# Nanobody designs against a HIRAN domain-containing protein

The target was a HIRAN domain-containing protein from Azonexaceae.

Target sequence: MPELAFFILRCALAGSQYHALAEVGAEMAAGDRLELQREATNRHDPEAVAVLWRGQRIGYLPRTLNRPLAEALDEGIALHARITSLHLAATPWQRLELTVYAAL

Starting nanobody, numbered sequentially along the chain: EVQLVESGGGLVQPGGSLRLSCTASGMSSLIIEMGWYRQAPGNQRELAATIKVDGSITYADSVKGRFTISRDKNTVYLQMNSLKPEDTAVYYCHLFRITRSQEREDYWGQGTQVTVSS

Here is the predicted structure of the unmutated complex.
Amino acid sequence: MPELAFFILRCALAGSQYHALAEVGAEMAAGDRLELQREATNRHDPEAVAVLWRGQRIGYLPRTLNRPLAEALDEGIALHARITSLHLAATPWQRLELTVYAAL
Amino acid sequence: EVQLVESGGGLVQPGGSLRLSCTASGMSSLIIEMGWYRQAPGNQRELAATIKVDGSITYADSVKGRFTISRDKNTVYLQMNSLKPEDTAVYYCHLFRITRSQEREDYWGQGTQVTVSS
Repeated sequence: MPELAFFILRCALAGSQYHALAEVGAEMAAGDRLELQREATNRHDPEAVAVLWRGQRIGYLPRTLNRPLAEALDEGIALHARITSLHLAATPWQRLELTVYAAL
Repeated sequence: EVQLVESGGGLVQPGGSLRLSCTASGMSSLIIEMGWYRQAPGNQRELAATIKVDGSITYADSVKGRFTISRDKNTVYLQMNSLKPEDTAVYYCHLFRITRSQEREDYWGQGTQVTVSS
């Protein structure tokens, strides 16, 4: 059945240079589904939200945007994302744009 | 229970300034958009300004350059400068969120009167 979704925001993937994006990026495409995983135990950012493609961490939501989404995930609100654009040859902060949705 | 508490309205001379504030209490989680709508007597309620969870801002053309919206967590502010008689209206705080049951809910304040008159 088609999944209804509410648009929340669009942002660049953060931290991609430190995670699996370089290894799996050739298999990825715009429109691919991304999972958002709350990392409440992250010692560097207690509001961290990891971004996964097929179970592999490719980066994080930007720290400037992540707090309301982290709080939503902690409350059990279902969120996901999709790849909006992908430019693997660009500088790290320009490689992947994603759009976050709330499932309806 | 969610409550919106508005303040800052009043009577001011043309060219004056007012600052409205609105605090959402009893609410956690994903407030997508907060803002201000206004309604003059005999008119429909109209957008004045909104600010989204990603920080993006929208202004009505009639207030651009004179009004500034800002947000600090669950509080939204509207700085109104260079006020004109046509800004006279009841100003309503508005927000919407996505609930834990994945539904959109909209909330409105009771309204605060702004009167711009000699």

All structures and binding effects described here were computed, and none were measured.

## Design 1: Ile32Leu + Asp54Ile + Ile98Phe

In the starting nanobody, Ile32 of CDR1 lay against target Phe6 and Ile8, Asp54 of CDR2 against target Leu9, and Ile98 of CDR3 against target Phe6 and Ala102.

Replacing all three gave a large predicted loss, with no reliable binding pose. The new side chains were all hydrophobic, so shape may have mattered more than greasiness. The starting sequence remained the working design.

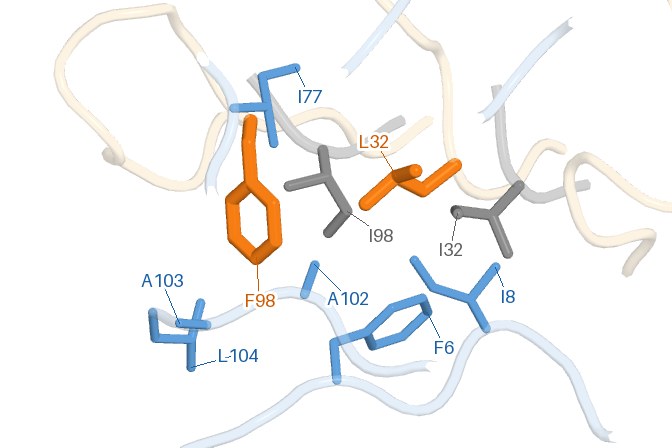
Ile98Phe and Ile32Leu are shown near target Phe6, Ile8 and Ala102, with old side chains in gray, new ones in orange and target residues in blue. Throughout, dashed lines are the polar contacts of just the one model drawn; the text counts only contacts that most of the models share.

## Design 2: Arg100Gln + Arg104Leu

Both replacements were in CDR3. Arg100 rested on target Glu75 and hydrogen-bonded to its backbone, while Arg104 only grazed target Phe6.

Predicted binding was improved, and this became the working design. Gln100 kept the backbone bond, and Leu104 settled against Phe6, plausibly a better partner for an aromatic ring than a charged arginine. Elsewhere, binder Leu30 reached target Leu69 and binder Phe96 lost contact with Phe6.

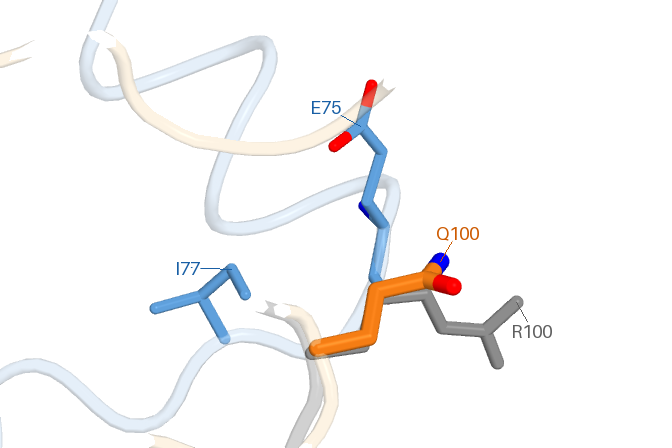
Arg100Gln is shown with target Glu75 and Ile77.

## Design 3: Ser29Leu + Gln102Arg + Leu104Asp

Binder Ser29 made a backbone hydrogen bond to target Glu75. Gln102 touched target Ile77 and Ala78 and bonded to the backbones of Ala78 and Ala103, while binder Leu104 covered target Phe6.

The combination was expected to reduce affinity sharply and was dropped. No dependable pose emerged. Arginine may have disrupted the glutamine's bonds, and aspartate would have brought charge to a nonpolar surface.

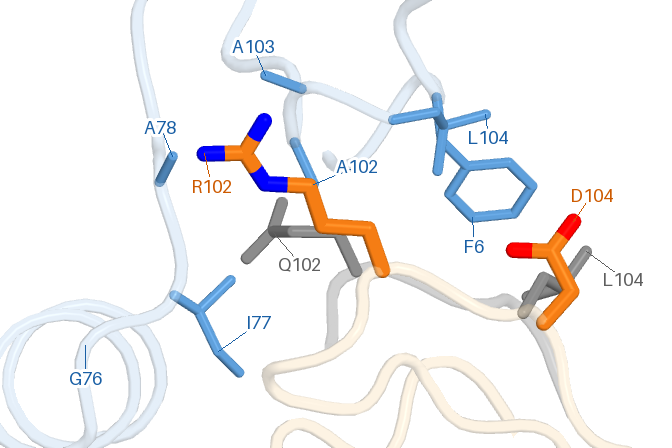
Gln102Arg and Leu104Asp are shown with target Phe6, Ile77, Ala78 and Ala103.

## Design 4: Leu30Asn + Asp54Ser

Binder Leu30 sat among target Ile8 on a strand and Pro68, Leu69 and Ala72 on a helix. Asp54 touched target Leu9.

Predicted binding was greatly reduced, leaving the working design in place. The complex could not be modelled with confidence. Polar asparagine probably suited the hydrophobic patch poorly, although Ser54 may have contributed.

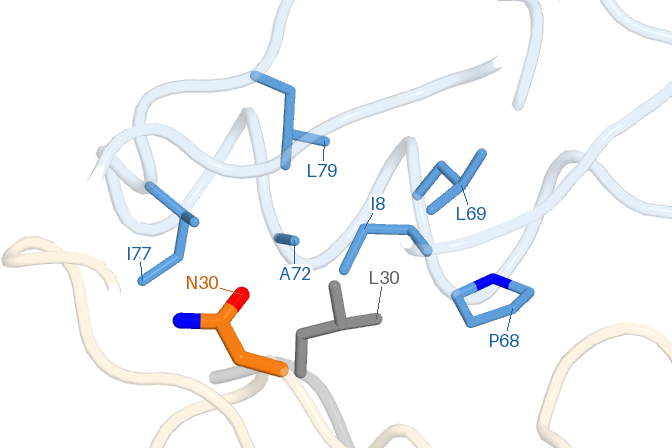
Leu30Asn is overlaid on the earlier design's pose, beside target Ile8, Pro68, Leu69 and Ala72.

## Design 5: Ile98Leu + Gln100Arg

Binder Ile98 contacted target Phe6 and Ala102, and Gln100 bonded to the backbone of target Glu75.

The pair gave a predicted gain and was carried forward. Leu98 kept Ala102 but exchanged Phe6 for target Ile77, and the restored Arg100 lay against Glu75 without the backbone bond. Binder Phe96 regained Phe6, binder Leu104 added the target's own Leu104, and framework Lys73 lost a salt bridge to target Glu71. Better shared hydrophobic packing across CDR3 was a plausible cause.

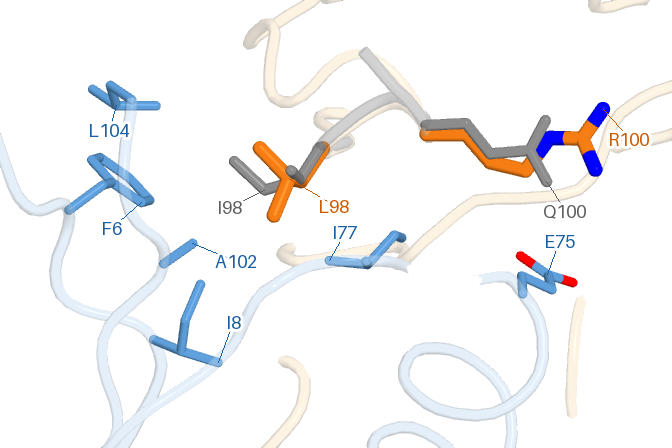
Ile98Leu and Gln100Arg are shown with target Phe6, Glu75, Ile77 and Ala102.

## Design 6: Thr99Leu + Leu104Thr

Binder Thr99 barely reached target Ile77, whereas binder Leu104 pressed against target Phe6 and Leu104.

A large predicted loss ruled this pair out. Leu99 remained marginal, and Thr104 kept Phe6 but no longer reached target Leu104. The shorter, more polar threonine probably covered that surface less well.

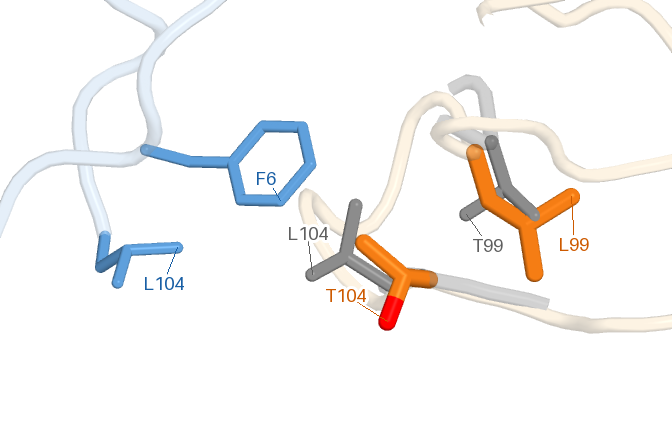
Leu104Thr and Thr99Leu are shown with target Phe6 and Leu104.

## Design 7: Ser29Arg + Asp54Ser + Phe96Arg

Binder Ser29 had its backbone bond to target Glu75, Asp54 met target Leu9, and Phe96 leaned on target Phe6.

These replacements were expected to reduce affinity severely and were not kept. No convincing pose remained. Any attraction between Arg29 and Glu75 may have been outweighed by trading an aromatic contact for a charge at position 96.

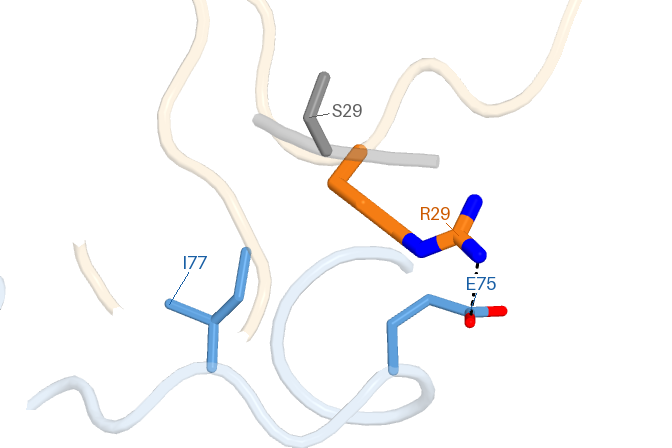
Ser29Arg is shown with target Glu75 and Ile77.

## Design 8: Leu30Asn + Asp54Arg

Binder Leu30 spanned target Ile8, Pro68, Leu69 and Ala72, and Asp54 lay beside target Leu9.

Predicted binding fell steeply, and the working design stood. As in design 4, the binder could not be placed reliably. The shared Asn30 was a natural suspect, but both designs also removed Asp54.

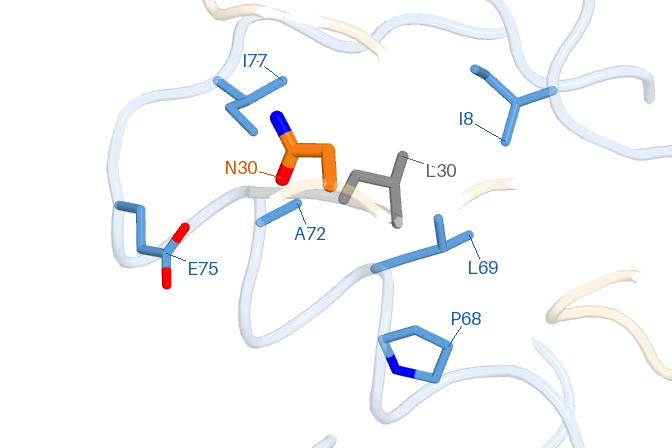
Leu30Asn is superimposed on the earlier design's pose, with target Ile8, Pro68, Leu69 and Ala72.

## Design 9: Ile32Val + Leu104Arg

Binder Ile32 touched target Phe6 and Ile8, and binder Leu104 touched target Phe6 and Leu104.

The result was a large predicted loss, with no trustworthy pose, and it was set aside. Arg104 had been compatible with a pose in the starting nanobody, so trimming Ile32 may have compounded the removal of leucine by thinning the cover over Phe6.

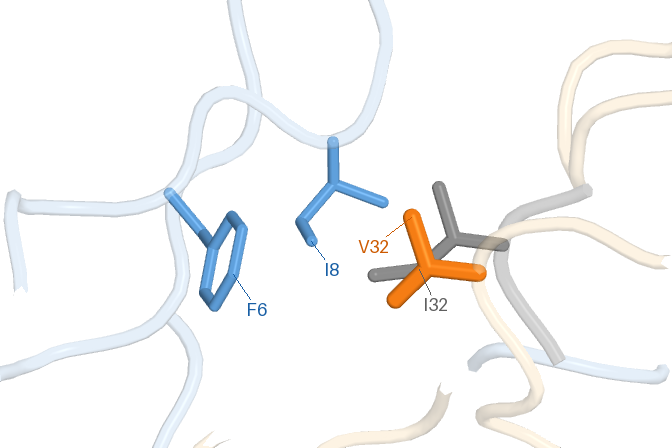
Ile32Val is shown with target Phe6 and Ile8.

## Design 10: Leu30Val + Phe96Tyr + Leu104Val

Binder Leu30 bridged target Ile8 and the helix, while binder Phe96 and Leu104 both met target Phe6.

Although chemically conservative, the set greatly reduced predicted binding and was discarded. The pose became uncertain. Valine may have been too short at either site, and the tyrosine hydroxyl may have lacked a partner.

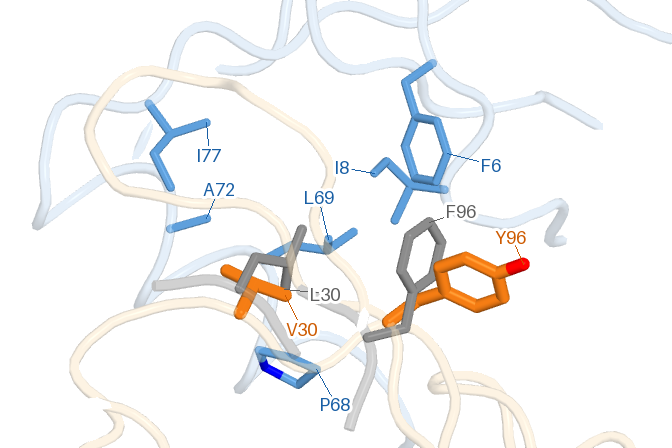
Leu30Val and Phe96Tyr are shown with target Phe6, Ile8, Pro68, Leu69 and Ala72.

## Design 11: Leu30Ala + Phe96Met + Thr99Ser

Binder Leu30 occupied the patch between target Ile8 and Ala72, Phe96 contacted target Phe6, and Thr99 skimmed target Ile77.

Affinity was expected to drop sharply, so the working design was retained. No credible pose was found. Alanine would have removed most of the leucine's packing surface, and flexible methionine may have been a poor substitute for a flat ring.

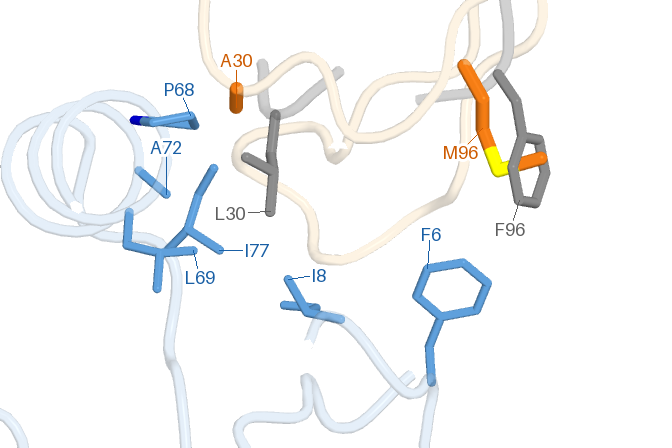
Leu30Ala and Phe96Met are shown with target Phe6, Ile8, Pro68, Leu69 and Ala72.

## Design 12: Ser28Arg + Val53Leu

Ser28 in CDR1 only brushed target Glu75, and Val53 in CDR2 rested on target Pro68.

Predicted binding was reduced, and neither replacement was kept. Arg28 still scarcely touched Glu75. Leu53 held Pro68 and added target Leu9, but binder Asp54 lost Leu9 and binder Leu98 lost target Ala102. The longer side chain may have displaced existing contacts in making its own.

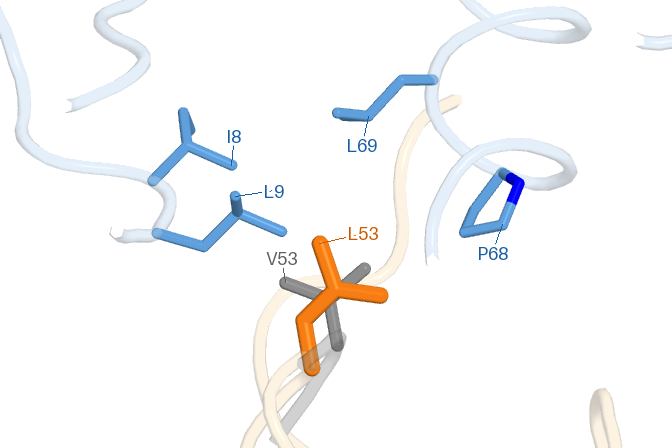
Val53Leu is shown with target Ile8, Leu9, Pro68 and Leu69.

## Design 13: Ser29Val + Leu30Ile + Leu98Tyr

Binder Ser29 bonded through backbone to target Glu75, Leu30 contacted target Ile8, Pro68, Leu69 and Ala72, and Leu98 lay on target Ile77 and Ala102.

This design brought a predicted loss and was not adopted. Val29 made no lasting contact, and Ile30 kept only Ala72. Tyr98 added packing and a backbone hydrogen bond at target Ala103, binder Arg100 gained Ile77 and a salt bridge to Glu75, and binder Val53 reached Ile8. However, binder Ile32 lost Ile8, and Gln102 let go of target Ala78. The new contacts apparently could not repay the disruption in CDR1 and at Gln102.

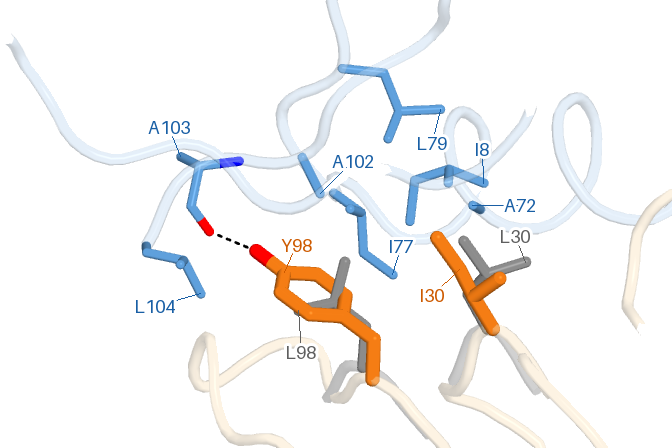
Leu30Ile and Leu98Tyr are shown with target Ile8, Ala72, Ile77, Ala102 and Ala103.

## Design 14: Leu30Tyr + Ile32Trp

Binder Leu30 and Ile32 shared target Ile8, with Leu30 also on the helix and Ile32 on target Phe6.

Introducing the aromatics produced a large predicted loss, and the working design stayed. No pose was well supported, perhaps because the bulky rings could not fit where aliphatic side chains had.

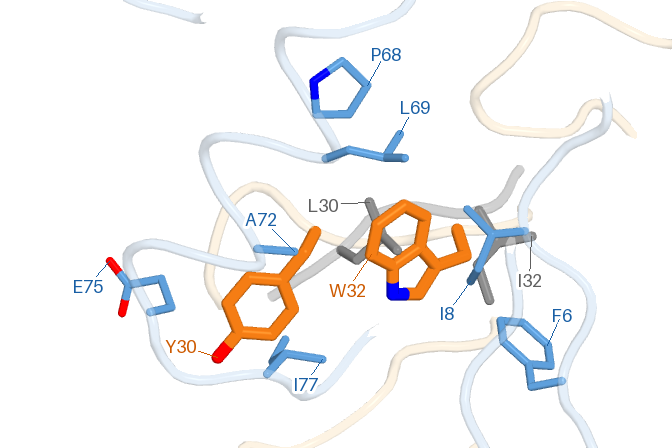
Leu30Tyr and Ile32Trp are shown with target Phe6, Ile8, Pro68, Leu69 and Ala72.

## Design 15: Val53Ile + Asp54Tyr + Leu104Trp

Binder Val53 touched target Pro68, Asp54 touched target Leu9, and binder Leu104 met target Phe6 and Leu104.

Predicted binding was much reduced, and the set was abandoned. Every replacement added bulk, so crowding was plausible, but without a reliable pose it could not be located.

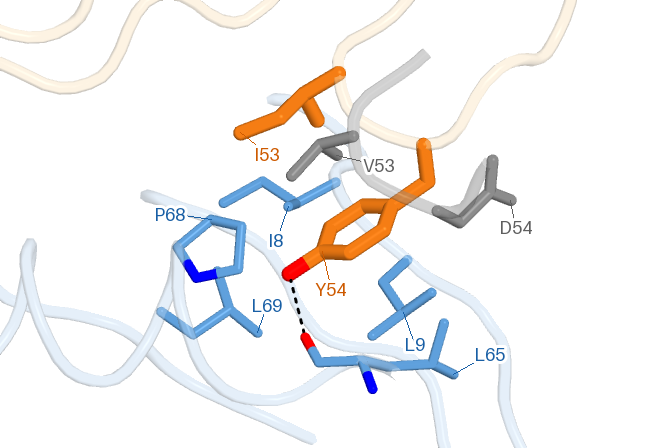
Asp54Tyr and Val53Ile are shown with target Ile8, Leu9, Leu65 and Pro68.

## Design 16: Gln102Asn + Leu104Pro

Binder Gln102 lay against target Ala78 and bonded to the backbones of Ala78 and Ala103. Binder Leu104 covered target Phe6 and Leu104.

The pair was expected to reduce affinity greatly and went no further. The model gave no dependable arrangement. Asparagine's shorter reach may have broken the bonds, and proline may have distorted CDR3.

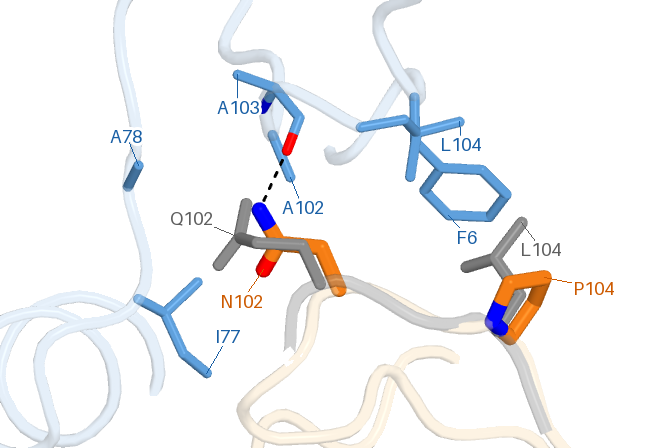
Gln102Asn and Leu104Pro are shown with target Phe6, Ala78, Ala103 and Leu104.

## Design 17: Asp54Glu + Leu98Trp + Leu104Phe

Binder Asp54 contacted target Leu9, Leu98 contacted target Ile77 and Ala102, and binder Leu104 contacted target Phe6 and Leu104.

A large predicted loss, without a settled pose, left the working design unchanged. Position 98 had accommodated tyrosine in design 13, so one ring could fit, but tryptophan together with Phe104 may have overfilled the area.

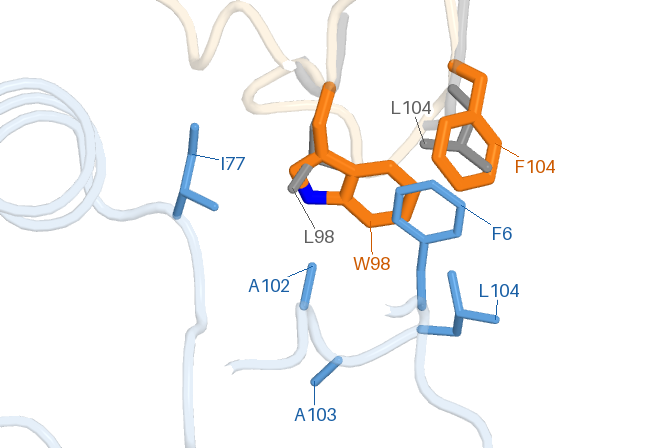
Leu98Trp and Leu104Phe are shown with target Phe6, Ile77, Ala102 and Leu104.

## Design 18: Ser28Thr + Lys52Tyr + Asp106Asn

Binder Ser28 grazed target Glu75, while Lys52 in CDR2 and Asp106 in CDR3 had no consistent target contact.

The combination was expected to enhance affinity and became the working design. Tyr52 lay against target Ile8 and hydrogen-bonded to its backbone. Thr28 and Asn106 made no stable contact, and binder Ser29 lost its backbone bond to Glu75. Tyrosine, offering both a ring and a hydroxyl to the strand, was the likeliest contributor, though it was not tested alone.

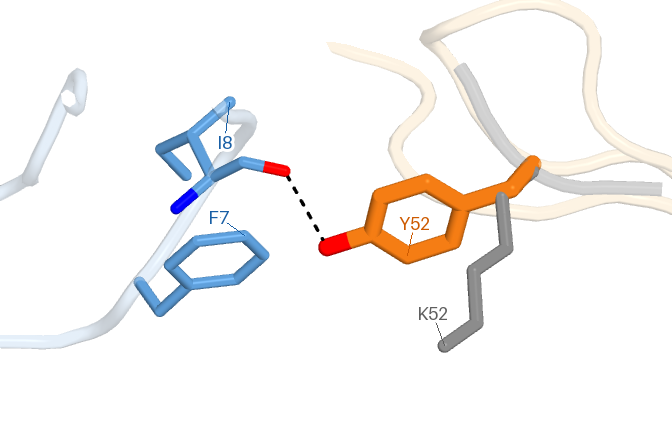
Lys52Tyr is shown with target Phe7 and Ile8.

## The final design

Design 18 was the best overall, with a confidently modelled interface and a large predicted gain over the start. It carried Ser28Thr + Lys52Tyr + Ile98Leu + Arg104Leu + Asp106Asn.

Final sequence: EVQLVESGGGLVQPGGSLRLSCTASGMTSLIIEMGWYRQAPGNQRELAATIYVDGSITYADSVKGRFTISRDKNTVYLQMNSLKPEDTAVYYCHLFRLTRSQELENYWGQGTQVTVSS

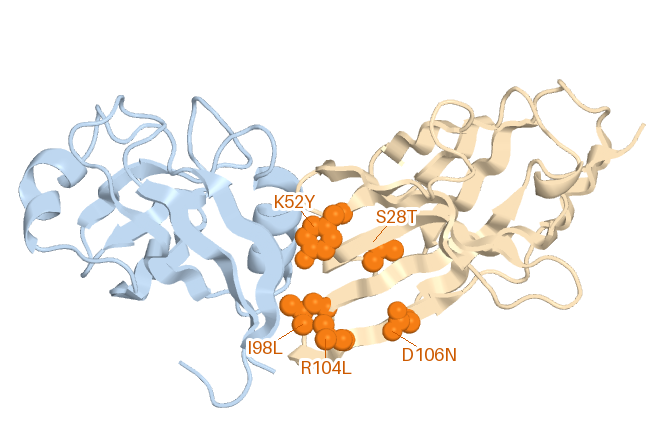
The final complex is shown with the target in pale blue, the binder in pale orange and side chains differing from the start as orange spheres.

## What the predictions favored against this target

The predictions favored close-fitting hydrophobic cover of the target's strands and neighboring helix. Binder Ile32, Phe96 and Leu104 surrounded target Phe6, with the leucine extending to target Leu104. Binder Leu98 bridged target Ile77 and Ala102. On the helix, binder Leu30 covered Pro68, Leu69 and Ala72, and Val53 also met Pro68.

The favored hydrogen bonds went to target backbone: from binder Tyr52 to Ile8, Gln102 to Ala78 and Ala103, and Ser29, in the final model, to Ala72. Binder Ser29 and Arg100 rested against target Glu75, although the design that gained a salt bridge there showed no overall predicted benefit. Binder Asp54 stayed beside target Leu9.

Every design that replaced binder Ser29, Leu30, Ile32, Val53, Asp54, Phe96 or Gln102, or gave up Leu104, had reduced predicted binding. Because replacements always came in groups, these were cautions rather than proven individual requirements. The predictions argued against adding charge or polarity over the hydrophobic patches, shortening the side chains that covered them, or crowding in several large residues. They favored preserving that core while recruiting an unused position nearby, as with Tyr52.